The target is the sulfurtransferase complex subunit TusB from Alteromonadaceae.

Target sequence: MIIFITTSKSNDVQQRYLRNAETLNIPVILRGNGVYQYSELQNGDFPLYVLADDAVCRGVNCDESDLISHIDVIRFTQQYGKWIVL

Starting nanobody, numbered sequentially like the target: EVQLVESGGGLVQPGGSLRLSCAASDYISNLVFTGWYRQAPGKGREFVAAIYLSGSTLYADSVKGRFTISRDNSKNTVYLQMNSLRAEDTAVYYCAARGFSSAVRLYWGQGTQVTVSS

Co-folded model of the target and the binder:
Amino acid sequence: MIIFITTSKSNDVQQRYLRNAETLNIPVILRGNGVYQYSELQNGDFPLYVLADDAVCRGVNCDESDLISHIDVIRFTQQYGKWIVL
Amino acid sequence: EVQLVESGGGLVQPGGSLRLSCAASDYISNLVFTGWYRQAPGKGREFVAAIYLSGSTLYADSVKGRFTISRDNSKNTVYLQMNSLRAEDTAVYYCAARGFSSAVRLYWGQGTQVTVSS
């Protein structure tokens, strides 16, 4: 399972899924406006990735090792086969 | 788990060149990120260069135009070509890598010493 976060501000549903991601090591991918949550989420205990194009176009600076491309997102969806968009 | 082994470090004069290698135990085509970091004595690790699965590259400002990262999938190896070396480039250089779903943020090699001295 993959968790996509697409909104600029967190909500209770997202926080519940992030607690599960911490426990179950579920990949969390920030894309679209979700990249604005990077500074708050970067120290979380779950696998966190940021779609680089979305971060660049919004002026969000990310640790180099957290960046992924659209090709990488396709590889994630092939690997896991299941995701939720929040 | 990914094991990473660096080689190619050594002593070089200012203005010289050196090529570092990082051999990976897993196919580098399965790594989202492969990069180089360095640590000078008494300092923290700093980013140097990276190559992503897409083939895109990223460099620290301090090394742009002097260092080139590349990969050879047939040898399962990532390279750092370092040109126009300066005393400030003296450090232990670490290879680091990241997969798709690893709980571990980065896998690290053991490091290779680069010394630039006149």

Nothing here is measured: all structures and binding effects are model predictions.

With the starting design as the running best, Phe33His/Arg98Tyr is predicted to lower affinity sharply. Originally, the binder's Phe33 rests against target Glu64 and Ser65, while its CDR3 residue Arg98 forms a salt bridge with Asp66 and hydrogen bonds to the Leu48 and Ser65 backbones. Tyrosine cannot supply that charge, a plausible cost, but the mutant has no reliable pose to inspect.

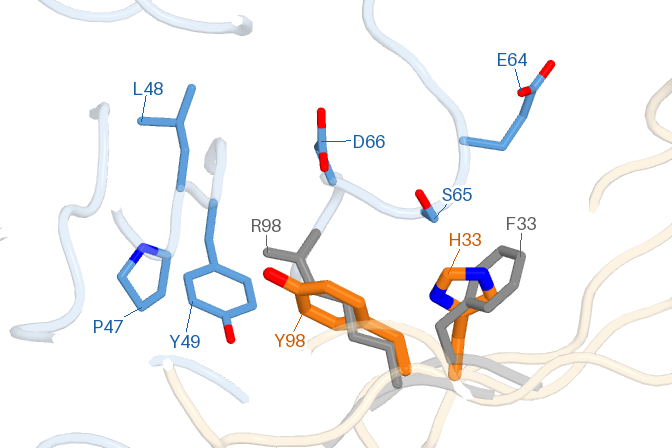
Phe33His/Arg98Tyr overlaid on the earlier pose near target Leu48, Glu64, Ser65 and Asp66, with old side chains gray, new ones orange and target residues blue. Throughout, dashed lines are the polar contacts of just the one model drawn; the text counts only contacts that most of the models share.

According to the prediction, Phe33His/Leu58Phe binds worse than the running best. Both original residues, in CDR1 and CDR2, touch target Glu64. A more polar ring at 33 or a bulkier residue at 58 may disturb this packing, though the mutant's placement is uncertain.

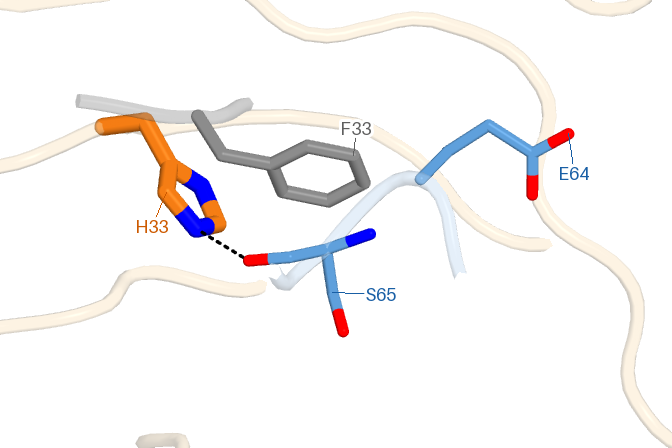
Phe33His beside target Glu64 and Ser65.

For Leu53Ile/Arg98Asn/Phe100Leu, the model gives greatly impaired binding. Leu53 and Phe100 originally meet target Arg75, and Phe100 also meets Phe76. Asparagine is too short and uncharged to reproduce Arg98's bridge to Asp66, but with three mutations and no dependable pose, the cause remains open.

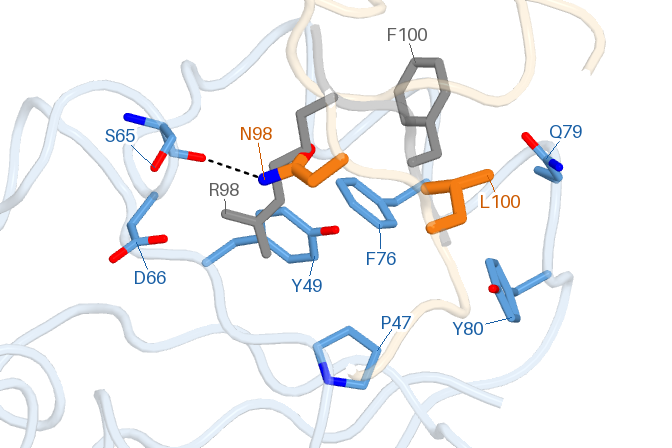
Arg98Asn and Phe100Leu near target Tyr49, Asp66 and Phe76.

Gly99Asp, in CDR3, appears in the model to enhance binding greatly and becomes the running best. Residue 99 keeps its backbone hydrogen bond to target Tyr49, and the new side chain adds no contact. Elsewhere, Phe100 trades Arg75 for target Ile2 and Pro27, Leu53 reaches Phe76, and Arg105 loses a hydrogen bond to the Gln42 backbone. Replacing flexible glycine may settle the loop into a shape that packs better.

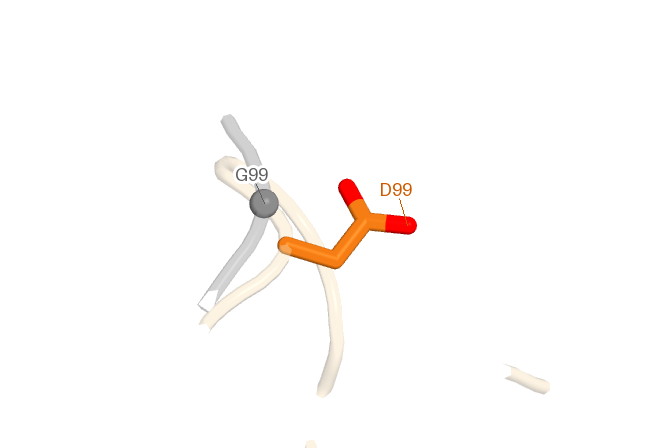
Gly99Asp, with no target residue close enough to draw.

Against this new baseline, Leu31Tyr/Ser101Asp lowers predicted affinity steeply. CDR1 position 31 has no persistent contact in either form. In CDR3, residue 101 keeps its backbone hydrogen bond to target Asn25 but loses the one to Tyr80. Binder Val32 and Phe100 also separate from Ile68, suggesting looser hydrophobic packing.

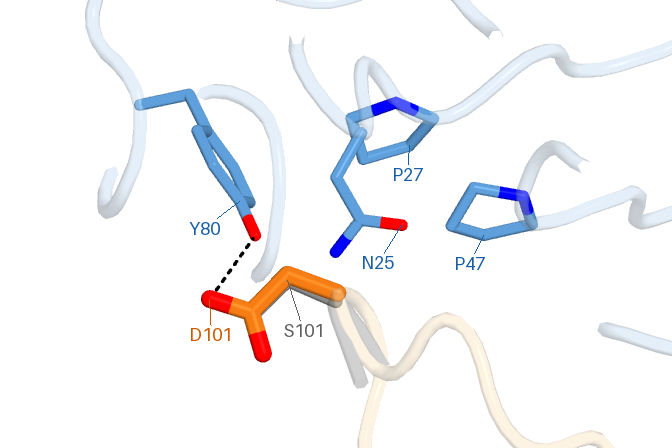
Ser101Asp near target Asn25, Pro27 and Tyr80.

Leu53Met/Ser101Asp is predicted to bind better than the running best and replaces it. Met53 retains leucine's contacts with target Asp72 and Phe76 but leaves Arg75. This time Asp101 preserves the hydrogen bond to Tyr80 and lies against Pro27 and Tyr80, while releasing Asn25. Aspartate is therefore acceptable in this setting, which casts suspicion on Tyr31 in the preceding mutant.

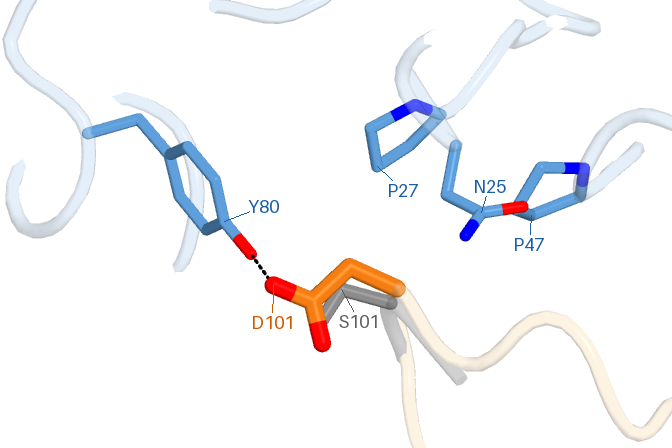
Ser101Asp with target Asn25, Pro27, Pro47 and Tyr80.

The computed result for Thr34Ala/Val104Pro is impaired binding. Neither position, in CDR1 and CDR3 respectively, touches the target consistently before or after, so contacts do not explain the loss.

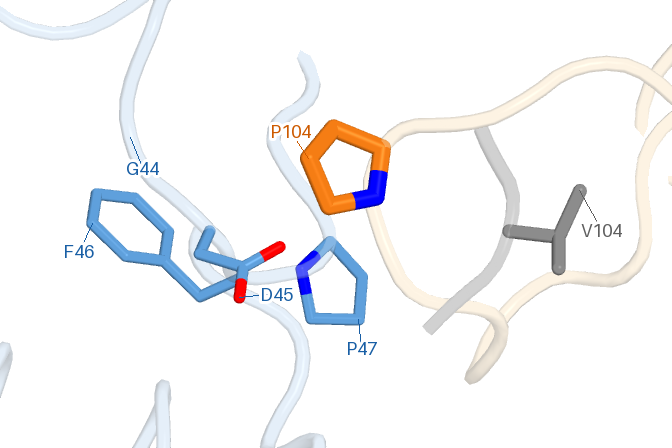
Val104Pro near target Asp45, Phe46 and Pro47, with the old binder overlaid on the new pose.

When Phe33Arg/Arg105Tyr is modeled, it appears to impair binding severely. Arg33 still touches target Ser65 but loses Glu64, despite its complementary charge. In CDR3, Tyr105 exchanges a salt bridge with Asp66 for packing and a hydrogen bond at Ser65, which binder Leu106 no longer touches. The new contacts seem poor compensation for those lost.

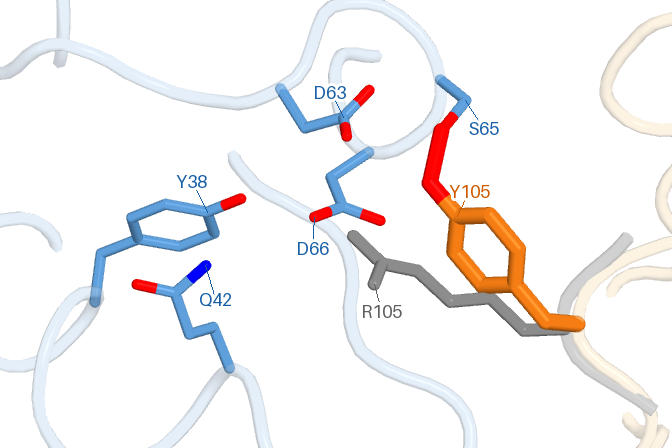
Arg105Tyr near target Gln42, Ser65 and Asp66.

Relative to the running best, Phe33Ala/Phe100Leu/Arg105Lys greatly lowers predicted affinity. By now Phe100 nestles among target Ile2, Pro27, Ile29, Tyr49, Ile68, Phe76 and Tyr80, a hydrophobic pocket suited to a large ring. Lysine conserves the charge that Arg105 offers Asp66, so losing two aromatic side chains is the likelier problem, although no trustworthy pose emerges.

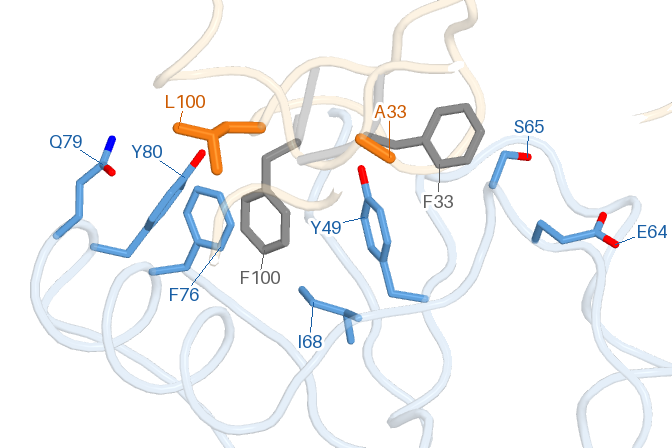
Phe33Ala and Phe100Leu overlaid on the earlier pose near target Tyr49, Glu64, Ser65 and Phe76.

The prediction has Phe33Pro/Ala103Met binding far worse than the running best. Proline removes the ring lying on target Glu64 and Ser65 and constrains the backbone. Methionine adds bulk in CDR3 where alanine only grazes Asn25. Either could be disruptive, and the model cannot place the mutant reliably.

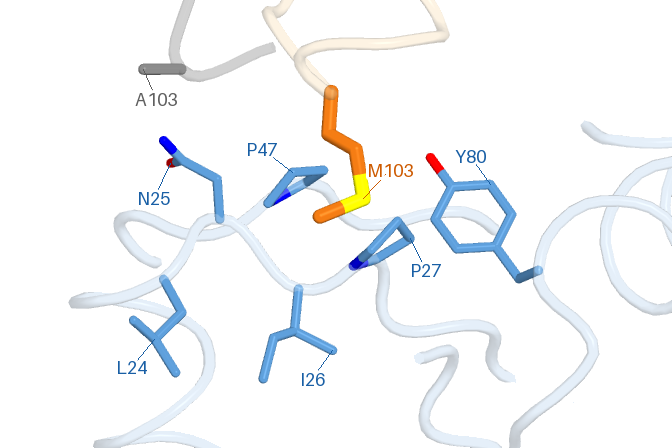
Ala103Met overlaid on the earlier pose near target Asn25, Pro27 and Pro47.

Model output for Tyr52Val/Ser54Asp shows strongly impaired binding. In CDR2, Tyr52 hydrogen-bonds to the target's Glu64 backbone and leans on Leu67, while the Ser54 backbone bonds to Asp72. Valine lacks tyrosine's reach and hydroxyl, and Asp54 may repel Asp72. No convincing pose is available to test either idea.

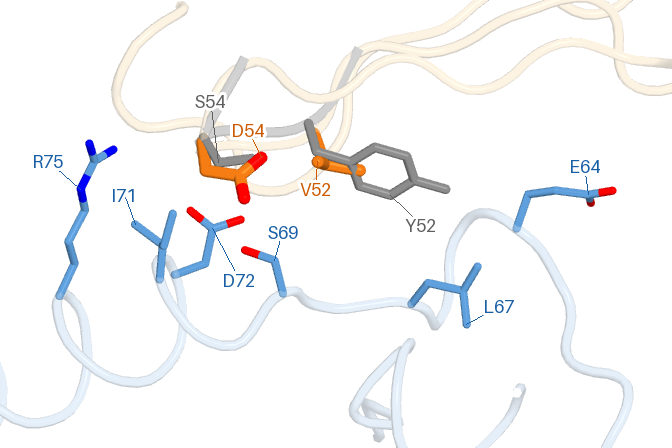
Tyr52Val/Ser54Asp overlaid on the earlier pose near target Glu64, Leu67 and Asp72.

Phe100Leu/Asp101Leu/Arg105His appears, in the model, to weaken binding greatly. Leu100 keeps the backbone bond to target Tyr49 but no longer reaches Ile2, Ile29 or Ile68, suggesting an underfilled pocket. Leu101 gains a backbone bond to Asn25 but loses the hydrogen bond to Tyr80. His105 gives up the Asp66 salt bridge, and binder Val32 leaves Ile68.

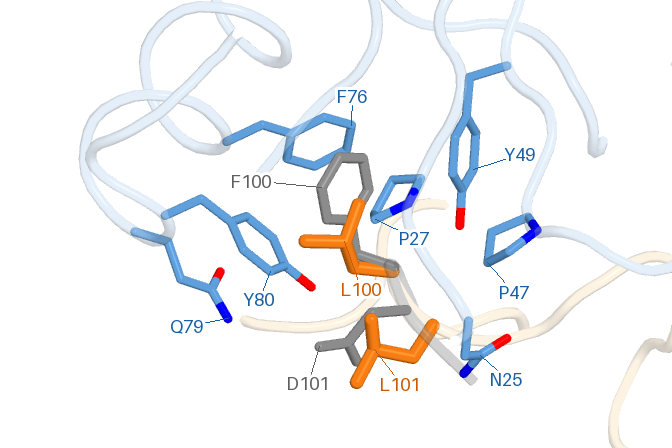
Phe100Leu and Asp101Leu near target Pro27, Tyr49, Phe76 and Tyr80.

Compared with the running best, Ser29Glu/Ser56Asp/Val104Pro raises predicted affinity, and all three mutations are kept. None of these positions, one in each CDR, contacts the target steadily before or after, though binder Arg105 regains its hydrogen bond to the Gln42 backbone. Pro104 has now appeared in both a loss and a gain, so the benefit may depend on its companions or on indirect changes in loop shape.

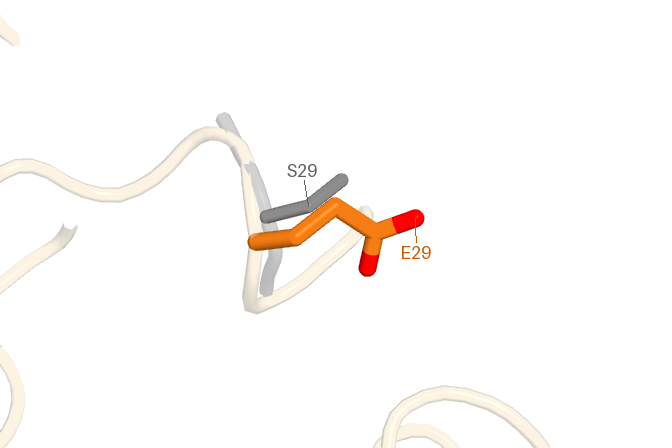
Ser29Glu, with no target residue close enough to draw.

According to the model, Leu106Ala binds about as well as the running best and is not adopted. Shortening this CDR3 residue removes its contact with target Ser65. In exchange, binder Arg98 packs against Ser65, and framework Tyr37 hydrogen-bonds to Asp63 and the Ser65 backbone. The changes seem to cancel.

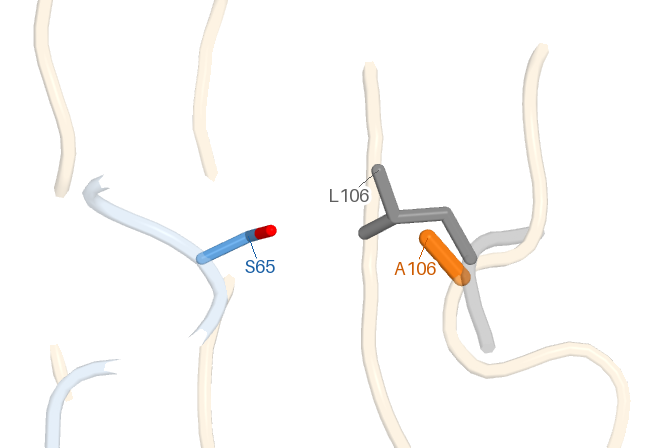
Leu106Ala beside target Ser65.

The calculation for Asp101Tyr/Arg105Ser gives impaired binding. Tyr101 still lies against target Pro27 and Tyr80, but swaps the hydrogen bond to Tyr80 for a backbone bond to Asn25. Short, neutral Ser105 reaches neither Gln42 nor Asp66. Lost polar contacts at either position could be responsible.

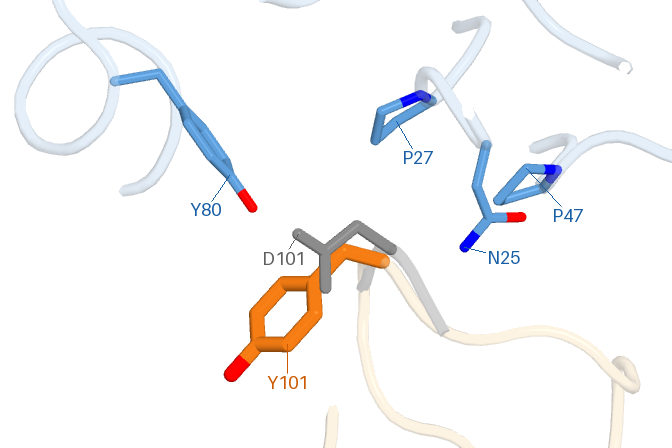
Asp101Tyr near target Asn25, Pro27 and Tyr80.

As modeled, Ser102Gln/Leu106Ala enhances binding and becomes the running best. In CDR3, Gln102 makes a backbone hydrogen bond to target Asn25, where serine had no lasting contact. Ala106 again leaves Ser65, with the same gains for binder Tyr37 and Arg98. Meanwhile Arg98 loses a hydrogen bond to Tyr49, and Arg105 its salt bridge with Asp66. Because Leu106Ala alone is neutral, Gln102 probably supplies the gain, perhaps in concert with it.

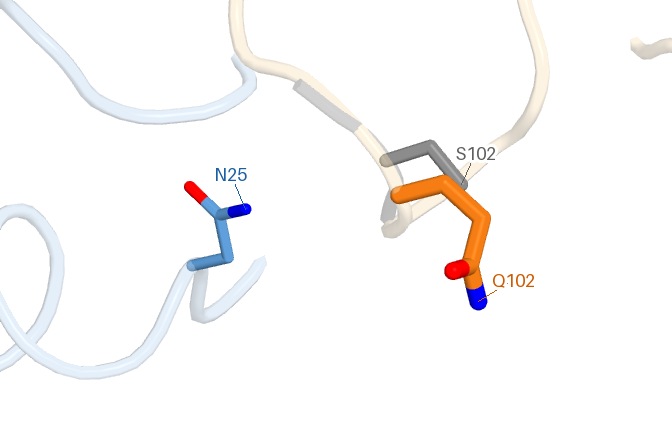
Ser102Gln beside target Asn25.

This mutant is the best design overall, with a confidently modeled interface and far better predicted binding than the start. It carries Ser29Glu/Leu53Met/Ser56Asp/Gly99Asp/Ser101Asp/Ser102Gln/Val104Pro/Leu106Ala.

Final sequence: EVQLVESGGGLVQPGGSLRLSCAASDYIENLVFTGWYRQAPGKGREFVAAIYMSGDTLYADSVKGRFTISRDNSKNTVYLQMNSLRAEDTAVYYCAARDFDQAPRAYWGQGTQVTVSS

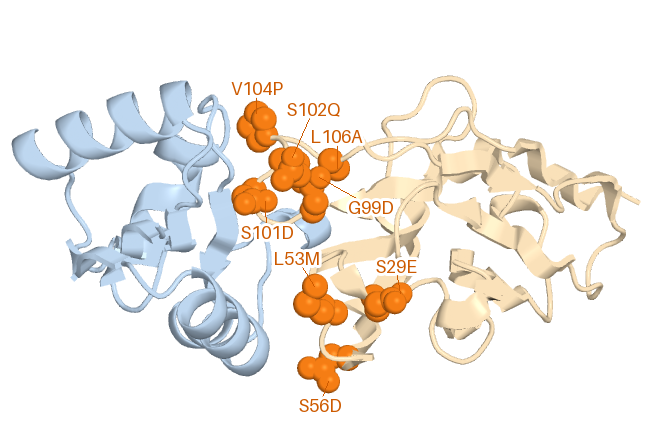
The final complex, with the target pale blue, the binder pale orange and mutated side chains as orange spheres.

The predictions favor a binder that fills TusB's hydrophobic pocket and satisfies the polar groups nearby. CDR3 carries much of this: Phe100 fills the pocket, the backbone at 99 and 100 bonds to target Tyr49, and Arg98 pairs with Asp66. Aspartate is strongly preferred to glycine at 99. Binder position 101 suits a small hydrogen-bonding partner for Tyr80, and Gln102 adds a backbone link to Asn25. Arginine is favored at 105, perhaps for its long polar reach, since it finally bonds to the Asn43 and Gly44 backbones instead of Asp66.

Outside CDR3, the predictions favor binder Phe33 and Tyr52 against the target's Glu64 helix, a flexible hydrophobic residue such as methionine at 53 beside Phe76, and small, neutral Ser54 beside Asp72. They disfavor shrinking Phe100, removing the arginines at 98 and 105, or replacing Phe33 and Tyr52, although each of these warnings rests on mutants with several mutations.